The target was an archaeal protein containing a cyclophilin TM1367-like domain. Its binding site combined aromatic side chains on β-strands with a short helical segment and several loops, many of them bearing charged residues.

Target sequence: MMKIKIKVKDFEVEGELYEDVAPKTVSAIAKALPIKGIVNRWGDEIYFETDVVVDEEENSKKFVELGDITYWIPGRAICIFFGKTPISDDKIRPASAVNVIGKVKDWEKFKDVWDGKQLKYLKNDIFSNFYLND

The starting design was a 63-residue minibinder with two helices: PDDDDDPNHRVTEEQLIRILRILLRQLRRMRRRGGRSARADRREREVVEMIEAALRLLQRMRQ

A model of the two together, with the target as the first chain:
């Protein structure tokens, strides 16, 4: 697993990416970090377009869970889910199947993140190197 | 549920149009590739179906 930080103007949360079940998607994202963007809101989902190009389904699902970090191939977008989308029923349903690539902690904090709010970064997490420098 | 009246859960026309633009761009990319596999055809049909669903929702919002 690869640890990341997601920074929005008002808060920062930690997450993880699943190198084992989504190796190509996670590798492509890791090479592109840090990623910046402007948030688009879609119900209780945010997404932002990236320059990351992955055309292969990896851990692809039509339904997702709270806190899921995903890559939406049609939009070349990273998505974070914290509740139902406008097309959801009993389950959280993305616009289409997504590569489920990770999980964010404290997903409830994203409920205050709206369209046009300036997203700062998905930061690369280097915790594995922390105690080697002192 | 009670959150259905919350502004956070209402779809705006602008949000839906953004999804449509993304899907249309993807459809153009898929059609430019020229490949003719069963997998590619299935993915194109899925994108077309998503566009149609989004258009139906947009029409309902405008009524």
């Amino acid at each position: 697993m690869m640890k990341i930080k997601i920074k929005v103007k008002d808060f920062e949360v930690e997450g993880e990416l699943y190198e084992d079940v989504a190796p190509k998607t996670v590798s492509a994202i890791a090479k592109a970090l840090p990623i910046k963007g402007i948030v688009n809101r879609w119900g209780d989902e945010i997404y932002f377009e990236t320059d990351v190009v992955v055309d292969e389904e990896e851990n692809s699902k039509k339904f997702v869970e709270l806190g899921d970090i995903t890559y939406w191939i049609p939009g070349r977008a990273i998505c974070i889910f914290f509740g139902k989308t406008p097309i959801s029923d009993d389950k959280i349903r993305p616009a289409s199947a997504v590569n489920v690539i990770g999980k964010v902690k404290d997903w409830e904090k994203f409920k205050d993140v709206w369209d046009g709010k300036q997203l700062k970064y998905l930061k690369n997490d280097i915790f594995s190197n922390f105690y080697l420098n002192d | 549920p009670d959150d259905d009246d919350d502004p956070n859960h209402r779809v705006t026309e602008e949000q839906l149009i953004r999804i449509l633009r993304i899907l249309l761009r993807q459809l153009r990319r898929m059609r430019r590739r020229g490949g003719r596999s069963a997998r590619a055809d299935r993915r194109e049909r899925e994108v077309v179906e998503m566009i149609e669903a989004a258009l139906r929702l947009l029409q309902r919002m405008r009524q």

All structures and changes in binding described here were computed, and none was confirmed by measurement. Each mutant was built from the working design, the best one so far, and compared with it. Target residues are labelled as such; all others belong to the binder.

## Mutant 1

Arg18→Gln and Ile19→Val changed helix 1. Arg18 had hydrogen-bonded to target Asn40 and paired with target Asp115, while Ile19 lay against target Trp42, Tyr47 and Trp72. When both were introduced, predicted binding was essentially unchanged. The mutant could not be placed reliably, leaving its contacts unknown, and the starting design was retained.

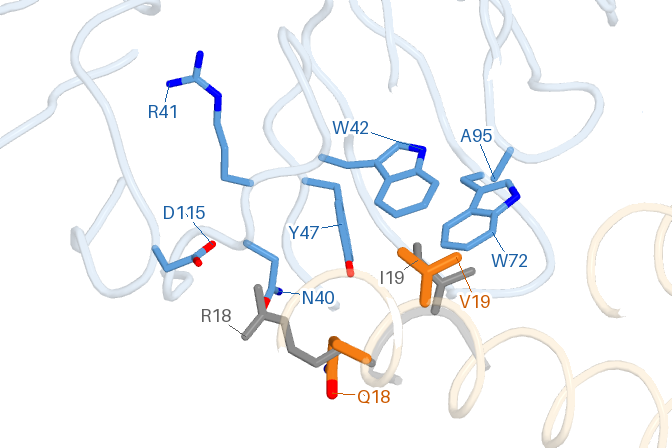
Arg18→Gln and Ile19→Val near target Asn40, Trp42, Tyr47, Trp72 and Asp115, with old side chains gray, new ones orange and target residues blue. Throughout, dashed lines are the polar contacts of just the one model drawn; the text goes by what most predictions agree on, which may be fewer bonds.

## Mutant 2

Arg29→Ala replaced a helix 1 residue pressed against the like-charged target Arg76, and Arg43→Gln a helix 2 residue with no lasting contact. Swapping them in gave a far stronger predicted binder, which became the working design. Ala29 made no steady contact, Gln43 hydrogen-bonded to target Glu57, and the binder shifted, bringing Ile22 against target Pro74 and Gly75. Reduced repulsion, the new bond or the shift could each have helped.

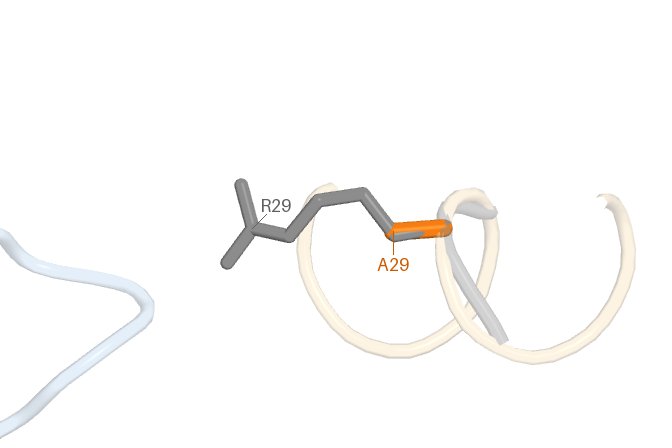
Arg29→Ala, with the old binder laid onto the new pose and no target residue close enough to draw.

## Mutant 3

Pro7→Val, Gln15→Glu and Ile19→Trp came together. Pro7 had grazed target Trp114, Gln15 had hydrogen-bonded to target Asp115, and Ile19 sat among the target's aromatic rings. The mutant was expected to bind far less tightly and was dropped. No dependable pose emerged, but Glu15 may have repelled the aspartate, and Trp19 may have been too bulky.

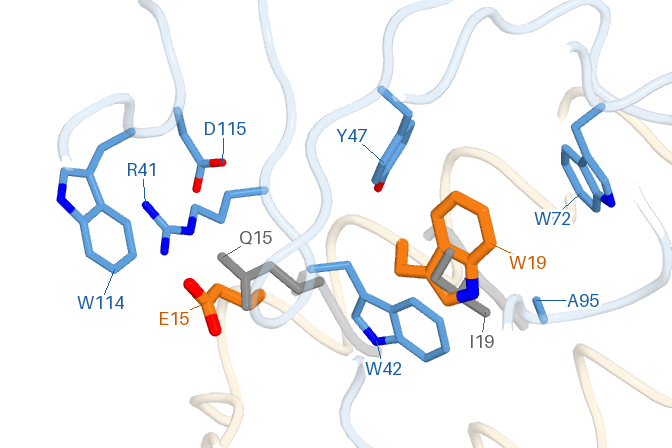
Gln15→Glu and Ile19→Trp near target Trp42, Tyr47, Trp72 and Asp115.

## Mutant 4

This mutant combined Asn8→Ala, Ile19→Val, Met50→Gly and Glu52→Ala. Asn8 had brushed target Gly43 and Asp44, Ile19 touched the aromatic cluster and target Ala95, and Met50 rested on target Ile87, Arg93 and Ala95. Glu52 had no steady partner. The set boosted predicted binding and was carried forward.

Val19 kept target Trp42 and Tyr47, while Ala8 and Gly50 made only glancing contact and Ala52 none. Leu23 now reached target Trp72 and Pro74, and Arg42 paired with target Glu57. Smaller side chains may have let the helices settle better, though no single substitution could be credited.

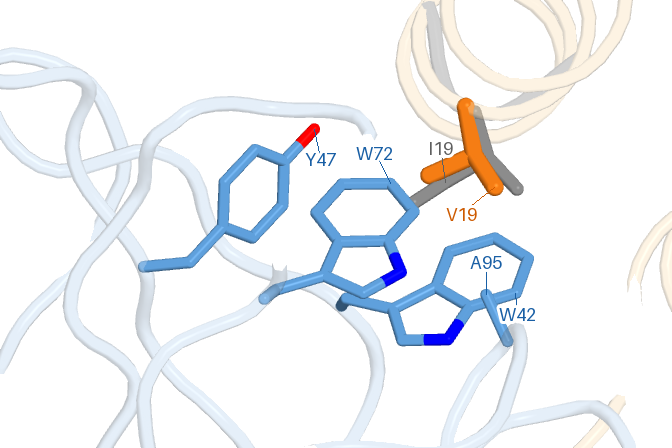
Ile19→Val beside target Trp42, Tyr47, Trp72 and Ala95.

## Mutant 5

Pro7→Gln and Leu23→Glu replaced a proline touching target Lys84 and the leucine against target Trp72 and Pro74. When they entered the working design, predicted binding weakened, so neither was kept. Gln7 lost contact, and Glu23 left the proline while hydrogen-bonding to target Ser96. The new bonding probably did not repay the cost of putting a charge against a nonpolar surface.

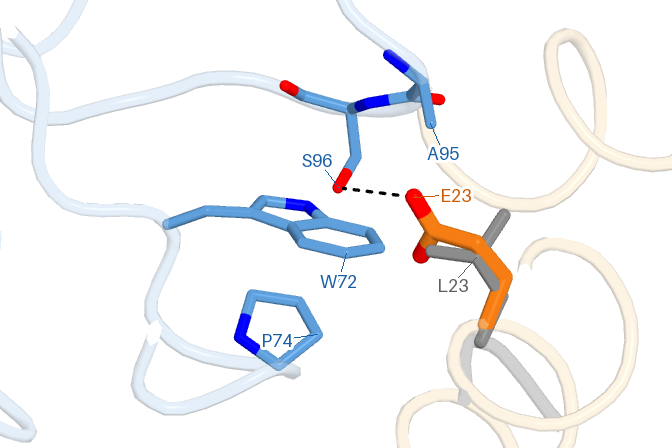
Leu23→Glu near target Trp72, Pro74, Ala95 and Ser96.

## Mutant 6

Next came Ala8→Val, Arg10→Lys, Gln15→Leu and Leu57→Phe. Ala8 had skimmed target Pro86 and Leu57 leaned on it, while Arg10 paired with target Asp44 and Gln15 bonded to target Asp115. The swaps left a much weaker predicted binder, which was discarded. Its pose was uncertain, though leucine's inability to hydrogen-bond with the aspartate was one plausible cause.

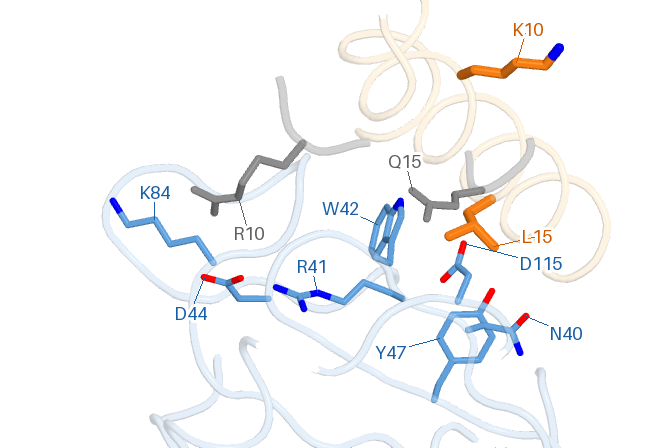
Gln15→Leu and Arg10→Lys near target Arg41, Asp44 and Asp115.

## Mutant 7

Arg42→Asn and Gly50→Ile altered helix 2, where Arg42 formed a salt bridge with target Glu57 and Gly50 lightly touched target Arg93 and Ala95. With these, the binder was expected to bind far less tightly, and the working design stood. No reliable pose was found. The lost charge pair, or a branched side chain crowding the resettled interface, could have been responsible.

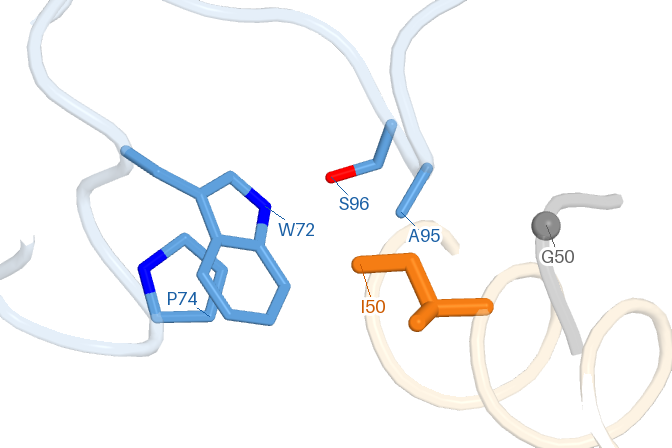
Gly50→Ile near target Trp72, Pro74, Ala95 and Ser96.

## Mutant 8

Gln15→Ile, Arg18→Lys, Gln26→Ile and Glu49→Tyr replaced residues that contacted target Asp115, Asn40, Pro74 and Lys62, respectively. Together they sharply reduced predicted binding and were rejected. The model could not settle on a pose, but giving up both the Gln15 hydrogen bond and the Glu49 salt bridge was probably costly.

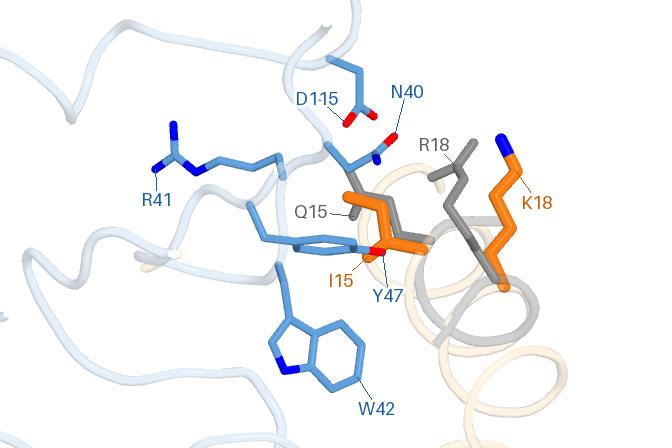
Arg18→Lys and Gln15→Ile, laid onto the earlier design's pose, near target Asn40, Arg41 and Asp115.

## Mutant 9

Ala8→Val, Arg10→Leu and Gln15→Asn revisited the residues facing target Pro86, Asp44 and Asp115. When they were introduced, modelled binding weakened, and they were set aside. Val8 lost contact, Leu10 met target Pro86 and made a backbone hydrogen bond to target Gly43, and Asn15 bonded to target Asp115 and the backbone of target Arg41. These additions may not have offset the lost Arg10 salt bridge.

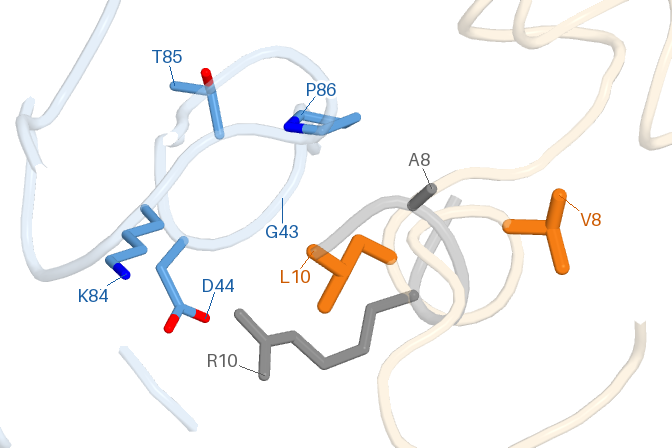
Arg10→Leu and Ala8→Val near target Gly43, Asp44 and Pro86.

## Mutant 10

Thr12→Ala and Ala29→Arg changed helix 1 residues that had no steady target contact. Swapping them in gave a stronger predicted binder and a new working design. Ala12 remained out of contact, and Arg29 again approached target Arg76, so removing that repulsion was unlikely to be the whole explanation for mutant 2. Arg18 gained hydrogen bonds to target Tyr47 and the backbone of target Arg41, suggesting an indirect benefit.

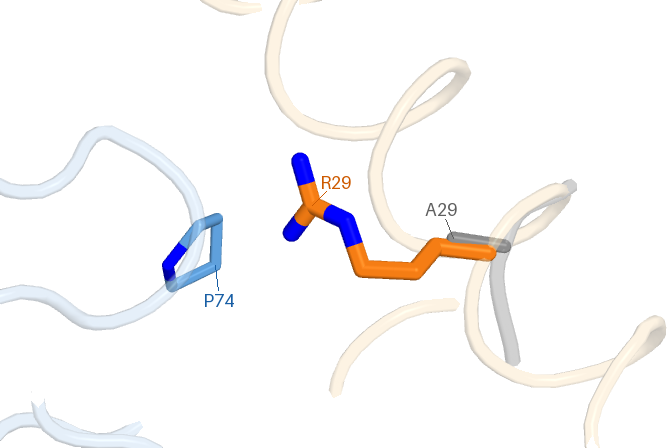
Ala29→Arg with target Pro74.

## Mutant 11

Arg33→His and Ala54→Ser replaced residues in faint contact with target Asp55 and Ile87, respectively. The mutant was expected to bind about as tightly and was not adopted. His33 lost contact and Ser54 still grazed the isoleucine, suggesting that neither position contributed much.

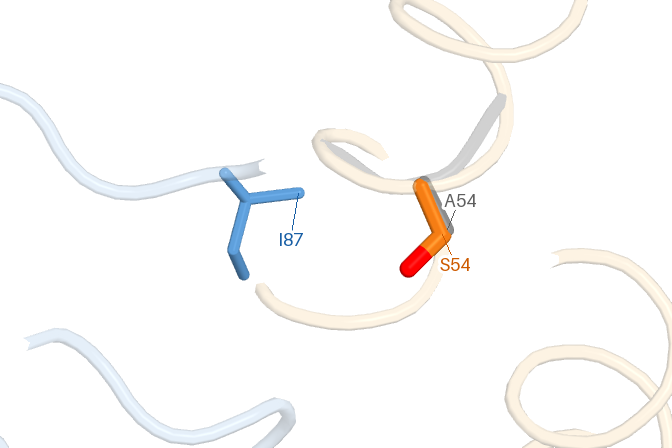
Ala54→Ser beside target Ile87.

## Mutant 12

Leu16→Phe and Leu23→Met changed the leucines lying against target Trp42 and against target Trp72 and Pro74, respectively. The pair greatly reduced predicted binding and was dropped. Without a trustworthy pose the cause stayed unclear, but both replacements were nonpolar, so shape probably mattered as well as hydrophobicity.

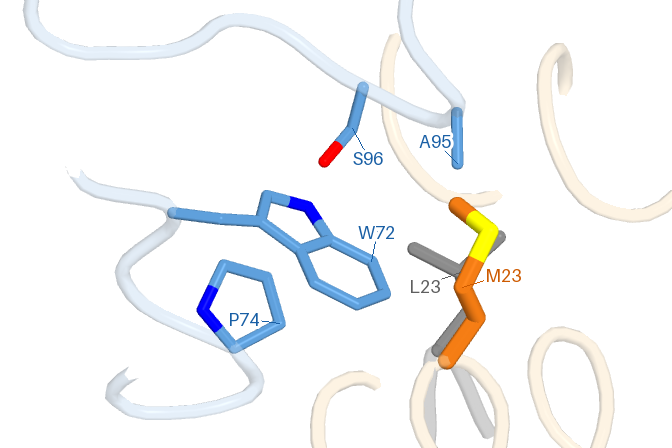
Leu23→Met near target Trp72, Pro74, Ala95 and Ser96.

## Mutant 13

Arg25→Pro and Gly50→Ala replaced residues that just reached target Pro74 and Ala95, respectively. When they were introduced, predicted binding fell steeply, and the working design was kept. The mutant had no well-defined pose. Proline lacks the backbone NH needed within a helix and may have disrupted helix 1, so the effect of Ala50 could not be judged.

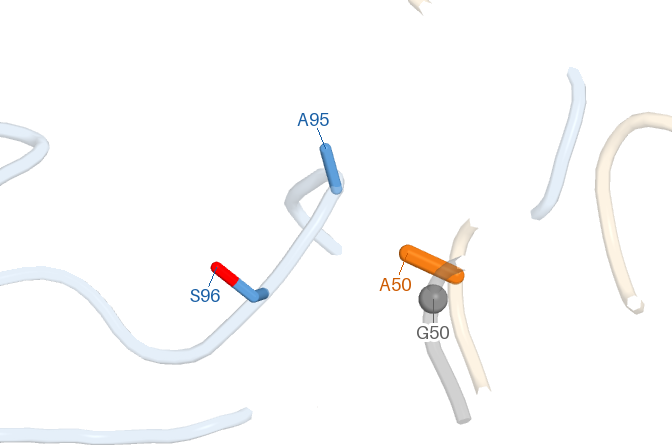
Gly50→Ala beside target Ala95 and Ser96.

## Mutant 14

Ile22→Arg and Glu46→Lys were tried together. Ile22 had covered target Trp72 and Pro74, while Glu46 lay against target Lys62 and near the like-charged target Glu57. The swaps produced a far weaker predicted binder, which was rejected. Its placement was unreliable, but Arg22 would have brought charge onto a nonpolar patch, and Lys46 might have repelled the target lysine.

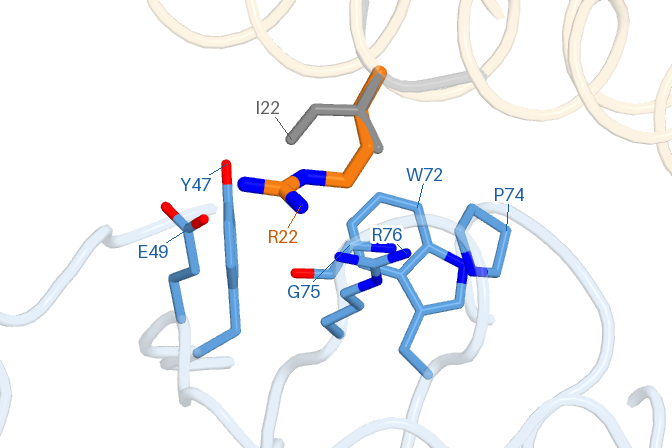
Ile22→Arg, laid onto the earlier design's pose, near target Tyr47, Trp72, Pro74 and Arg76.

## Mutant 15

Gln43→Asp, Val47→Leu and Ala53→Phe all lay in helix 2. Gln43 had hydrogen-bonded to target Glu57, Val47 brushed target Ser96, and Ala53 sat against target Ile87. The mutant was expected to bind much less tightly and was discarded. No convincing pose resulted; Asp43 may have repelled the glutamate, and the larger side chains may have lacked room.

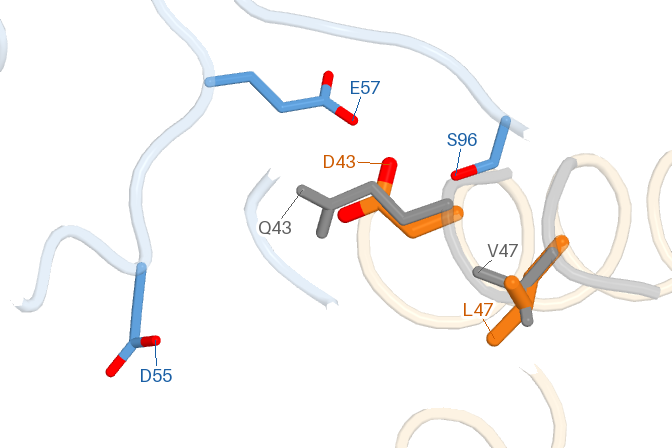
Gln43→Asp and Val47→Leu near target Asp55, Glu57 and Ser96.

## Mutant 16

This mutant carried Gln15→Trp, Arg18→Ser, Leu23→Tyr and Leu57→Met. Gln15 and Arg18 had both engaged target Asp115, with Arg18 also reaching target Asn40, Arg41 and Tyr47. Leu23 touched target Trp72 and Pro74, and Leu57 target Pro86. The set strongly reduced predicted binding and was not kept. The pose was unresolved, though dismantling the polar network while adding bulky rings was a likely cause.

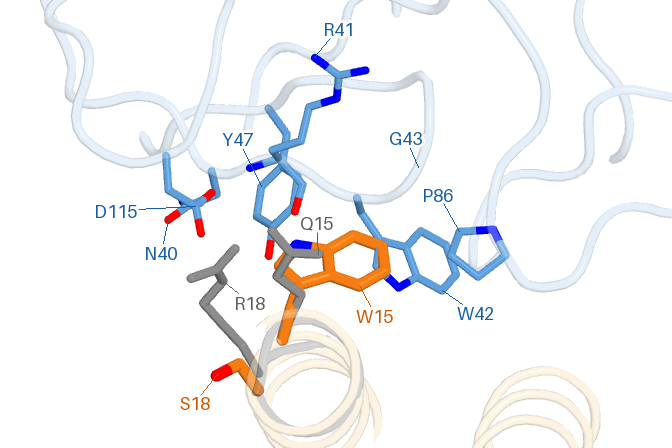
Gln15→Trp and Arg18→Ser, laid onto the earlier design's pose, near target Asn40, Arg41, Tyr47 and Asp115.

## Mutant 17

Gln15→Arg, Asp41→Val and Glu46→Ser came next. Gln15 still bonded to target Asp115, Asp41 had no lasting contact, and Glu46 lay between target Lys62 and Glu57. When these were introduced, predicted binding improved, and the mutant became the working design.

Arg15 took over from Arg18 the salt bridge to target Asp115 and the hydrogen bond to the backbone of target Arg41, and also lay against target Trp114. Ser46 bonded to the backbone of target Ala97, while Val41 made no steady contact. Arginine's reach and the removal of an acid near target Glu57 may both have helped.

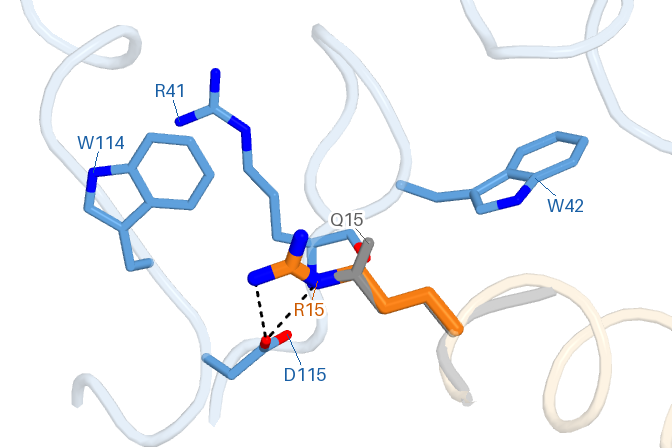
Gln15→Arg among target Arg41, Trp42, Trp114 and Asp115.

## Mutant 18

Leu16→Val, Gln26→Glu and Ala54→Thr replaced residues touching target Trp42, Pro74 and, faintly, Ile87. Swapping them in left an about equally good predicted binder, so the working design stayed. Each new side chain kept its predecessor's partner, which probably explained the tolerance, although Arg15 lost its bond to the target backbone.

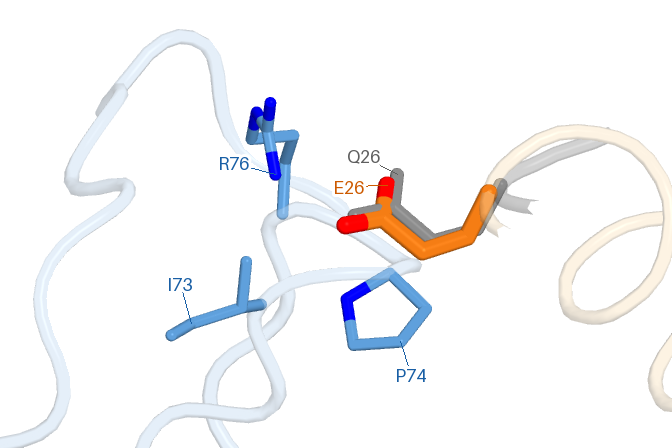
Gln26→Glu near target Ile73, Pro74 and Arg76.

## Mutant 19

His9→Asp and Arg39→Ser changed residues without steady contacts, alongside Gln26→Glu at target Pro74. The mutant was expected to bind about as tightly and was not adopted. Asp9 stayed out of contact, Glu26 kept the proline, Ser39 hydrogen-bonded to target Glu57, and Arg18 regained target Asp115. Such exposed polar contacts may have offered little over bonding to water.

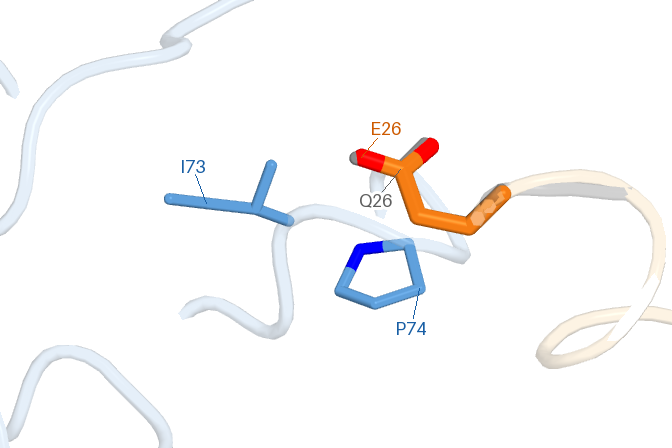
Gln26→Glu beside target Ile73 and Pro74.

## What the predictions favored

Mutant 17 was the best design overall, with a confidently modelled interface and far better predicted binding than the start. It carried Asn8→Ala, Thr12→Ala, Gln15→Arg, Ile19→Val, Asp41→Val, Arg43→Gln, Glu46→Ser, Met50→Gly and Glu52→Ala.

Final sequence: PDDDDDPAHRVAEERLIRVLRILLRQLRRMRRRGGRSARAVRQERSVVEGIAAALRLLQRMRQ

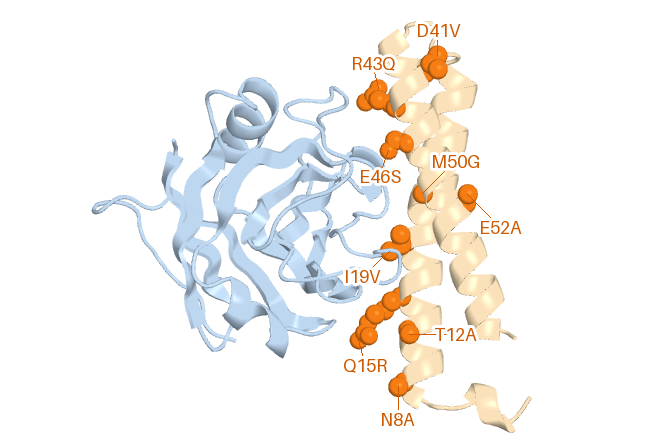
The final complex, with the target pale blue, the binder pale orange and side chains differing from the start as orange spheres.

Because substitutions always came in groups, each preference was an inference. The predictions favored a core of modest aliphatic side chains on helix 1: leucine or valine at 16 and valine at 19 against target Trp42, with Ile22 and Leu23 over target Trp72 and Pro74. On helix 2, they favored glycine at 50, with Ala53 and Leu57 against target Ile87 and Pro86.

Around that core, they favored arginine at 15 for target Asp115, neutral polar residues at 43 and 46 near target Glu57, and Glu49 for target Lys62. Positions 26, 33 and 54 tolerated some variation. The changes to avoid were aromatic rings or charges in the core, acidic or hydrophobic residues at 15, an acid at 43, and proline within a helix.